# Reshaping a minibinder against a sulfotransferase family protein

The binder covers a patch of helix and neighbouring loops on its target, a sulfotransferase family protein. This surface mixes exposed hydrophobic side chains with acidic and basic ones. The binder, 77 residues long, meets it with two helices.

Target sequence: MKYIFVAGAPGSKWSSVCKNIYYSDSIDQTDASEDREYWHDASGQLDLMHIGAYFDPGMEFGDFFDNINKYTKEECEVEFDRPFSGEGVRIIKSHVFAHHIDFLKDNWPDCPIVLVHRDNDACIGWWVRCGHFDITYPLYHKYYVNLKEMSKIIDDQNRDIVNAWKRYGGISPRDNRDLADILKINQPSEEYEQDYNLKDIGVKVI

Starting binder sequence: KRRREDRERKEEIKQELKEALEDLDERLDDAEEEYEDAKKNGDVDEEIEEYFERKRERLEELQEEMEEIFEKFLKRM

The predicted pose of the binder on its target:
Amino acid sequence: MKYIFVAGAPGSKWSSVCKNIYYSDSIDQTDASEDREYWHDASGQLDLMHIGAYFDPGMEFGDFFDNINKYTKEECEVEFDRPFSGEGVRIIKSHVFAHHIDFLKDNWPDCPIVLVHRDNDACIGWWVRCGHFDITYPLYHKYYVNLKEMSKIIDDQNRDIVNAWKRYGGISPRDNRDLADILKINQPSEEYEQDYNLKDIGVKVI
Amino acid sequence: KRRREDRERKEEIKQELKEALEDLDERLDDAEEEYEDAKKNGDVDEEIEEYFERKRERLEELQEEMEEIFEKFLKRM
Repeated sequence: MKYIFVAGAPGSKWSSVCKNIYYSDSIDQTDASEDREYWHDASGQLDLMHIGAYFDPGMEFGDFFDNINKYTKEECEVEFDRPFSGEGVRIIKSHVFAHHIDFLKDNWPDCPIVLVHRDNDACIGWWVRCGHFDITYPLYHKYYVNLKEMSKIIDDQNRDIVNAWKRYGGISPRDNRDLADILKINQPSEEYEQDYNLKDIGVKVI
Repeated sequence: KRRREDRERKEEIKQELKEALEDLDERLDDAEEEYEDAKKNGDVDEEIEEYFERKRERLEELQEEMEEIFEKFLKRM
């Protein structure tokens, strides 16, 4: 197992799921950098949204991920590996993976995919609270033209995630420690988000 | 059990939307305060006036859209 892939719609709190496994000794953490920390200010509290490399069009990595299915496994691995220089399992997180789950399963059948789902309206609410309408990423910003377009992006990604759950099944963790057990990684030394304990956020590992 | 879980999930979604609306009110208040502070400091020219007007208009538009989403959600509860 070389990679753990993570996908979730904007506002799904998928970044919290990533943070809750990141500090496992099993994970290659050499992609962490102050330049790769994305913060938000929800309800007057500054909070760290992402740790480590983030892969999407317009980000430092993953410019071709809208069309990732046109690339070979080896070409993708060059990009996946680019921010890393250490040992351990590499977390590759991208929103657009929601639309390429079959491609990931076909090329990396031995690598788990963590799929995070959250109701469309809750995703929109969290996205607004985080102030993402003010955050500018060059290519990423073009998807956030207005709330109607953002809602469509969220709906499309959530729909493809649910369809992947129907196609592949999957295992729902009971908590963060169960997630690490399902992923077959050492228990992480830190927990960042207790409130994703599954009342509002769906997590399945396929 | 499923009806109880569905009601709890819907209440959490409702709370998230409500907090988003509250945060937008706070951002509007903060923008007005920022503008007033700029005026007191003599830092306002035509370009700065346009900046704050556009910021307020964008936040108000977002608030109206969120209110519509919240209203539609309440009808589905």

The binder's first helix runs along the target from D119 to R129, while its second lies mainly against target I124, V128, F133 and L147. All structures here are computed, and the effect of each change is inferred from a prediction of the interface rather than measured. Each candidate is made from the best design so far and compared with it.

## M66W and I69L

Are M66W and I69L expected to increase the binder's affinity for the target? No; a decrease is expected. In the second helix, binder M66 rests against target I124, V128 and L147, and binder I69 shares I124 and L147. With both changed, the binder can no longer be placed reliably. Tryptophan may be too bulky for a space that flexible methionine fits, though the leucine could also be responsible.

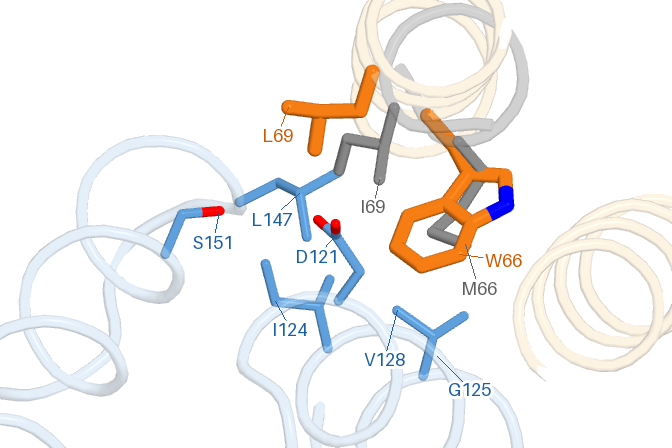
M66W and I69L, with old side chains in gray and new ones in orange, near target I124, V128 and L147 in blue. Throughout, dashed lines are the polar contacts of just the one model drawn; a bond that most other predictions lack is treated as absent in the text.

## L17S and R58Y

Is predicted binding preserved, improved or reduced following L17S and R58Y? Reduced. Binder L17, in the first helix, lies against target D121, while binder R58, in the second, only grazes target F133 and D134. The candidate's position on the target is uncertain, so its new contacts are unknown. A small, polar serine may give up useful packing, but its effect cannot be separated from the tyrosine's.

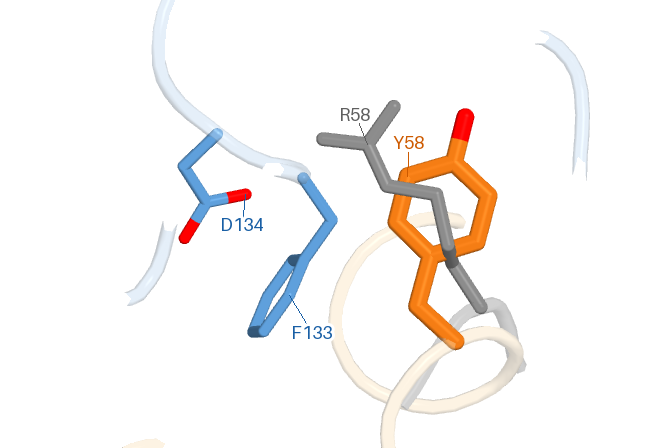
R58Y laid onto the earlier design's pose, beside target F133 and D134.

## E12D and L17S

Is binding lost with E12D and L17S? Yes, it is predicted to decline. Binder E12, in the first helix, hydrogen-bonds to the backbone of target D200 but also sits near that residue's negative charge. Aspartate keeps the charge with less reach, and no dependable arrangement of the complex emerges. Serine at binder position 17 has now appeared in two setbacks, which casts suspicion on it without isolating it.

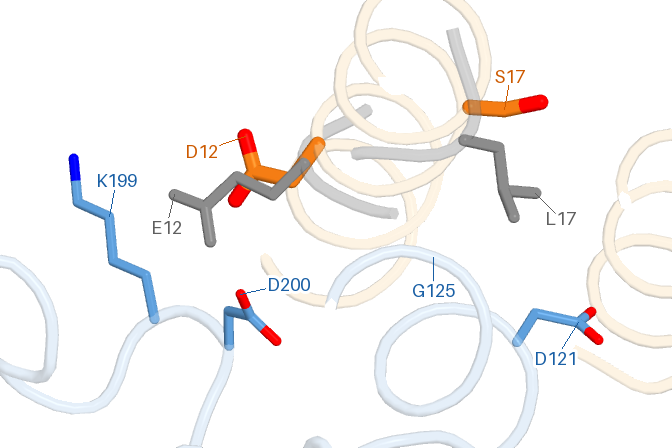
E12D and L17S overlaid on the earlier pose, near target D121 and D200.

## E16Y and R27M

What is the call on E16Y with R27M: keep, cut or indifferent? Cut; modelled binding worsens. In the first helix, binder E16 forms salt bridges with target R118 and R129 and a hydrogen bond to the backbone of W126, while binder R27 leans on target F133. The candidate has no clear placement. A neutral tyrosine cannot replace those salt bridges, which is a plausible cause.

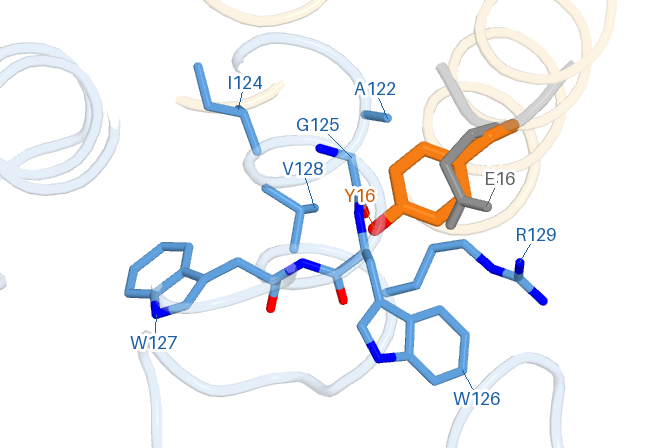
E16Y set onto the earlier pose, among target G125, W126 and R129.

## E16Q and R27L

Should E16Q and R27L raise affinity for the target? No; it is expected to fall. Glutamine is close to glutamate in size but lacks the charge that pairs with target R118 and R129. The prediction again leaves the binder's position unresolved. This fits a need for negative charge at binder position 16, although replacing the arginine beside target F133 may contribute.

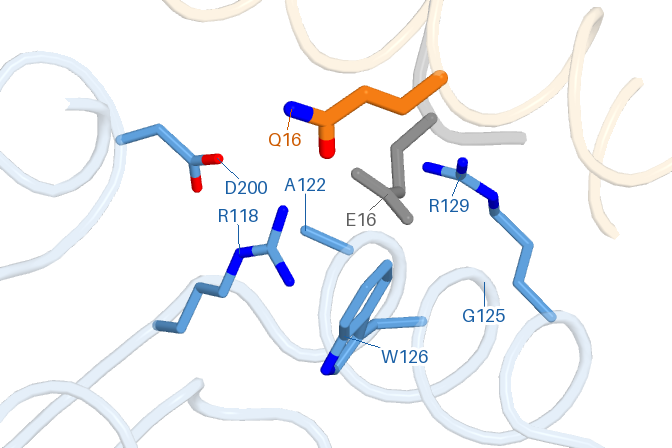
E16Q superimposed on the earlier pose, with target R118, W126 and R129.

## E65L and M66F

Do E65L and M66F preserve, improve or reduce computed binding? They reduce it. Binder E65, in the second helix, touches target L147, and binder M66 spans target I124, V128 and L147. No trustworthy contacts can be read for the replacements. Both aromatic rings tried at binder position 66 belong to losing pairs, hinting that this hydrophobic patch suits a more adaptable side chain.

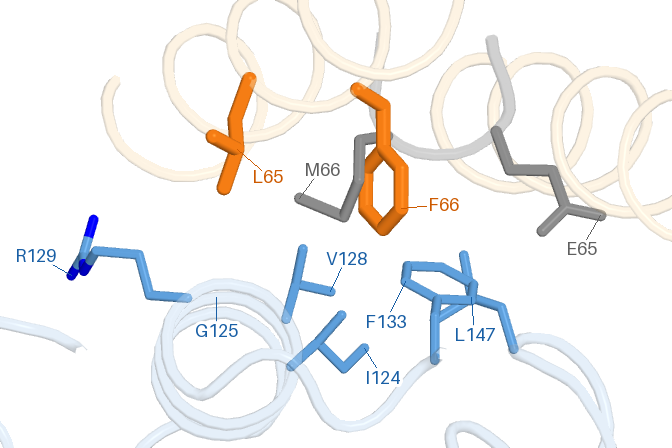
E65L and M66F beside target I124, V128, F133 and L147.

## R58A and E65R

Does binding suffer with R58A and E65R? Yes, a decline is predicted. Alanine is unlikely to keep binder R58's faint contact with target F133 and D134, and E65R reverses a charge beside target L147. The complex becomes too uncertain to interpret, and the modest original contacts do not explain why.

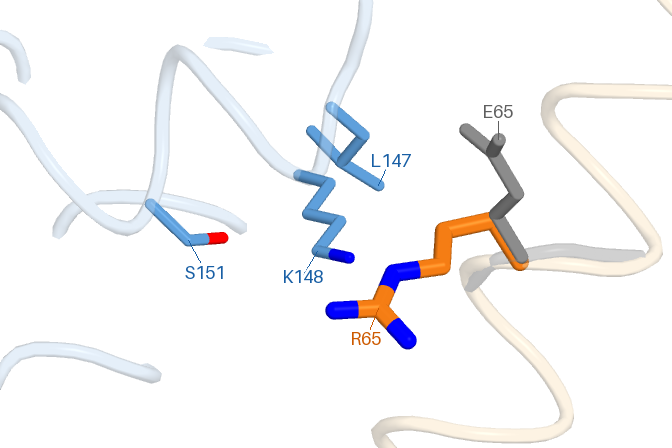
E65R placed on the earlier pose, next to target L147, K148 and S151.

## L17A and R27A

Keep, cut or indifferent for L17A with R27A? Cut; predicted binding weakens. Both changes trim long side chains to a methyl group, one facing target D121 and the other target F133. The binder finds no convincing seat on the target. Lost packing is a reasonable inference, though either position could account for it.

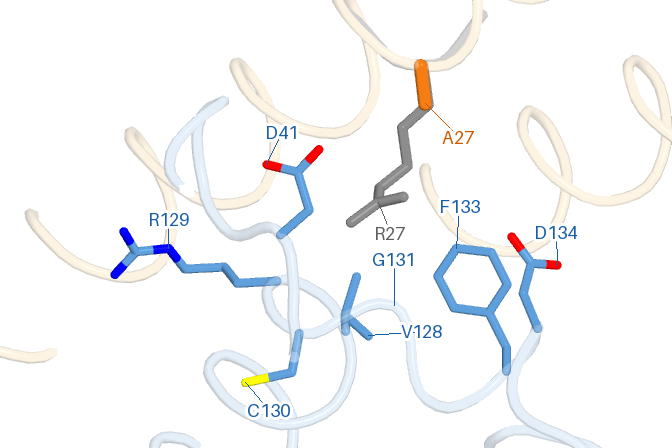
R27A mapped onto the earlier pose, near target V128, R129 and F133.

## E19L and R27W

Are E19L and R27W expected to increase affinity? Yes, a large increase is expected. Where binder R27 meets only target F133, W27 lies against target V128, R129 and F133. Binder L19, also in the first helix, gives up glutamate's salt bridge to target R129 but still rests against that residue, and binder A20 now reaches it too.

The broad indole ring plausibly covers nonpolar surface that arginine leaves exposed, while leucine may suit the hydrocarbon stem of target R129. The credit belongs to the pair, and both changes carry forward into the best design so far.

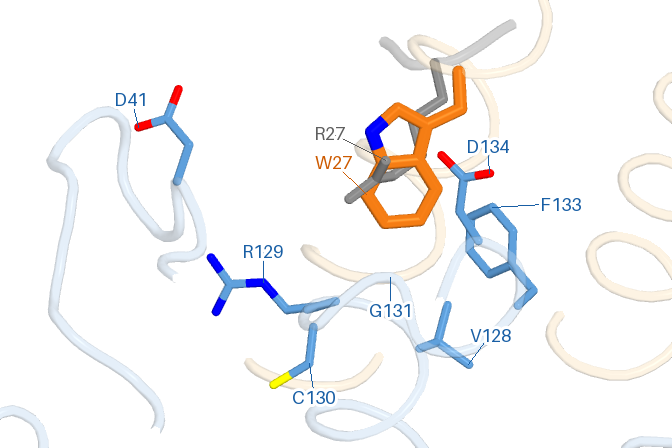
R27W with target V128, R129 and F133.

## D23A and W27G

Is modelled binding preserved, improved or reduced after D23A and W27G? Reduced. Binder D23, in the first helix, loses its salt bridge to target R129, and glycine removes the ring covering target V128, R129 and F133. Neither replacement keeps a consistent contact, and binder A20 slips off target R129. Binder L24 gains contact with target F133, apparently too little to compensate.

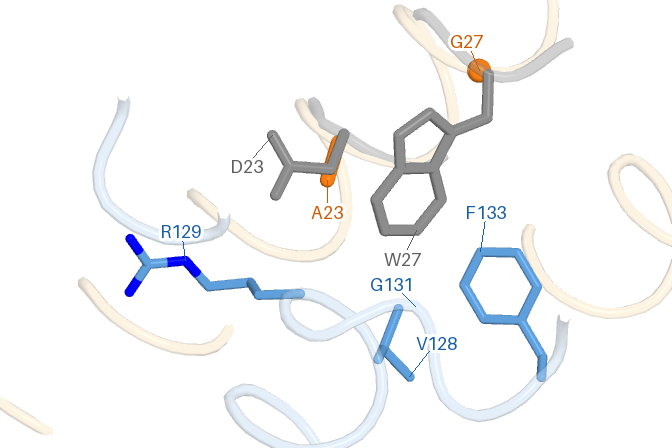
D23A and W27G near target V128, R129 and F133.

## R76E

Is binding lost with R76E? Yes, it is predicted to drop sharply. Binder R76, near the end of the second helix, forms a salt bridge with target D121, whereas E76 makes no lasting contact. Because this change stands alone, it is good evidence that the position matters, most likely by supplying a positive partner for the target's aspartate.

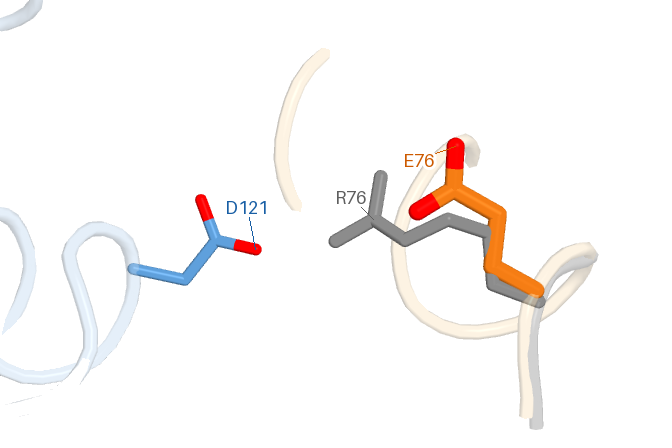
R76E and target D121.

## E65Y

What is the call on E65Y: keep, cut or indifferent? Cut; computed binding is far worse. Tyrosine retains the contact with target L147, adds one with K148 and hydrogen-bonds to S151. Meanwhile, binder A20 and L62 both lose touch with target V128. The larger side chain may shift the binder away from the centre of the site, so extra local contacts need not mean a better interface.

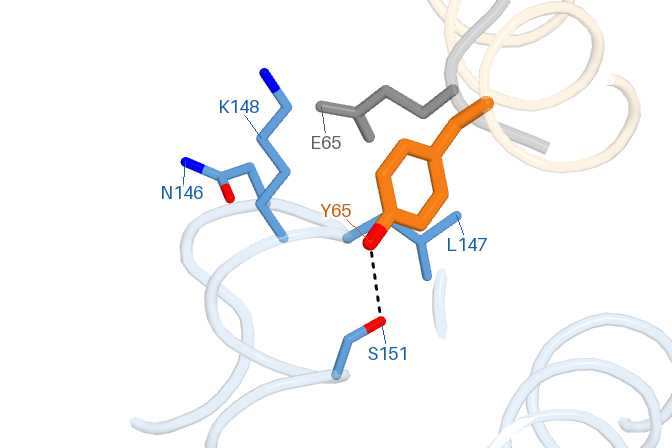
E65Y alongside target L147, K148 and S151.

## E16D

Is E16D expected to raise affinity? No; a large decrease is expected. Binder E16 fits against target A122, G125 and W126 while bridging R118 and R129. With aspartate, the binder's placement becomes unreliable. The charge is the same and the chain is just one carbon shorter, so reach appears essential here.

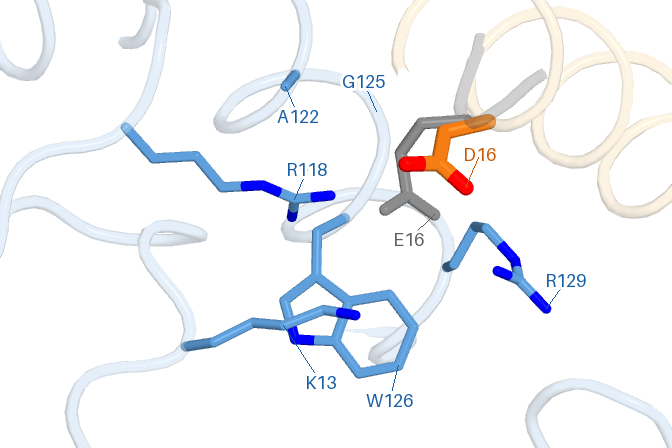
E16D laid over the earlier pose, among target K13, R118, W126 and R129.

## R58K

Does R58K preserve, improve or reduce predicted binding? It improves it. In the best design so far, binder R58 hydrogen-bonds to the backbone of target F133. Lysine keeps that bond and also settles against F133, although binder L62 loses contact with target V128. The slimmer tip may fit this loop better while keeping a positive charge near target D134. R58K carries forward.

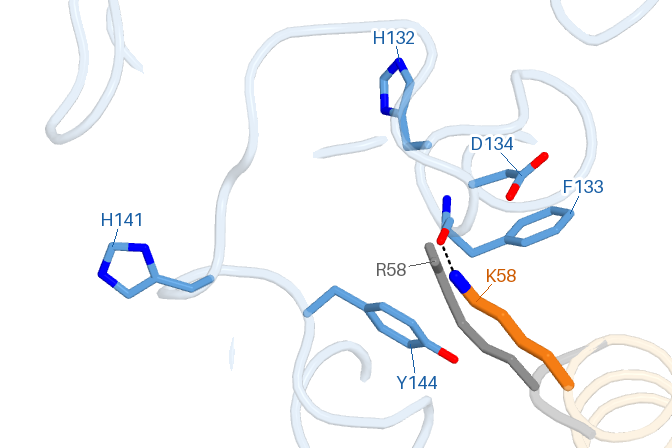
R58K beside target H132, F133 and D134.

## E12D and L62K

Does binding fall away with E12D and L62K? Yes, it declines in the prediction. Binder L62, in the second helix, sits against target F133 and L147, but lysine merely brushes L147. Binder D12 remains near the like charge of target D200.

Elsewhere, binder K58 loses its hold on target F133, and binder E16 its contact with target A122. New contacts from binder E65 to the target's L147 backbone and from binder F73 to target D121 do not rescue the candidate. Putting a charge on a hydrophobic patch is a likely cause, though it is not tested alone.

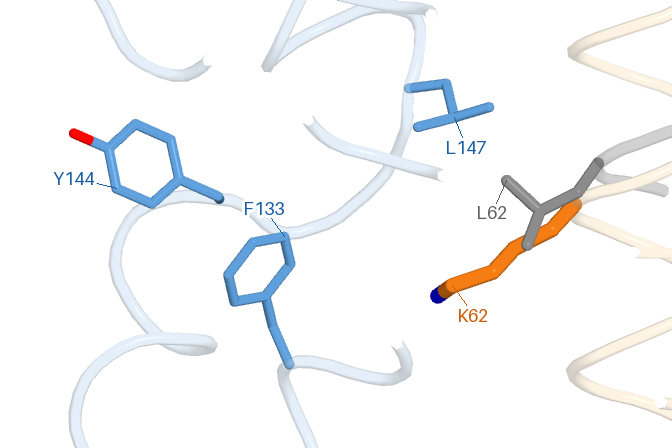
L62K near target F133, Y144 and L147.

## E16P and L59I

Keep, cut or indifferent for E16P with L59I? Cut; modelled binding worsens greatly. Binder E16 by now forms salt bridges with target K13, R118 and R129. Proline loses them all, touches only target A122 and G125, and may also distort the first helix. In the second helix, binder I59 fails to maintain leucine's contact with target F133, so both changes could be costly.

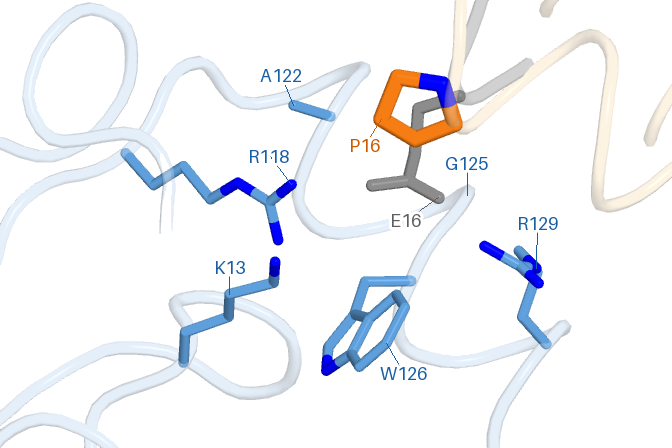
E16P among target K13, R118, A122, G125 and R129.

## E12V and I13T

Should E12V and I13T increase affinity for the target? Yes, an increase is expected. Binder V12 still touches target D200 but no longer brings a negative charge to it. Next door, binder T13 keeps isoleucine's contacts with target D121 and A122 and turns simple packing against D119 into a hydrogen bond. Less repulsion and a hydroxyl partner could both suit this acidic end of the site, and the two changes are kept together.

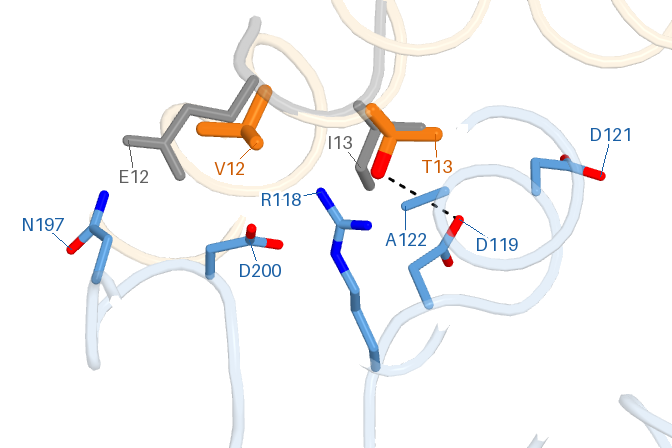
E12V and I13T with target D119, D121, A122 and D200.

## The resulting design

The best design overall carries E12V, I13T, E19L, R27W and R58K. Its predicted binding is far better than that of the starting design, and its interface is modelled with confidence.

Final binder sequence: KRRREDRERKEVTKQELKLALEDLDEWLDDAEEEYEDAKKNGDVDEEIEEYFERKREKLEELQEEMEEIFEKFLKRM

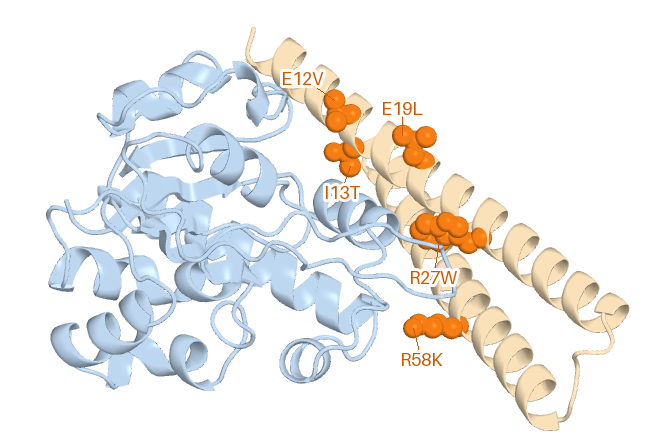
The whole final complex, with the target in pale blue, the binder in pale orange and the side chains that differ from the start as orange spheres.

## What this target wants from a binder

The predictions favor matched charges with enough reach. Binder position 16 needs glutamate to meet target K13, R118 and R129, and position 76 does well with arginine opposite target D121. At binder position 58, lysine outperforms arginine, lying against target F133 and, in the final design, pairing with D134. Binder D23 adds a salt bridge to target R129.

They also favor nonpolar cover over target I124, V128, F133 and L147. The binder supplies this through L24, L59, L62, M66 and I69, and through tryptophan at 27, introduced with leucine at 19. Near target D119 and D200, they prefer a neutral valine at binder position 12 together with a hydrogen-bonding threonine at 13.

The clearest things to avoid in the binder are shortening E16, reversing the charge of R76 and placing tyrosine at 65. Paired changes argue more tentatively against small residues at 17 and 27, aromatic rings at 66 and lysine at 62.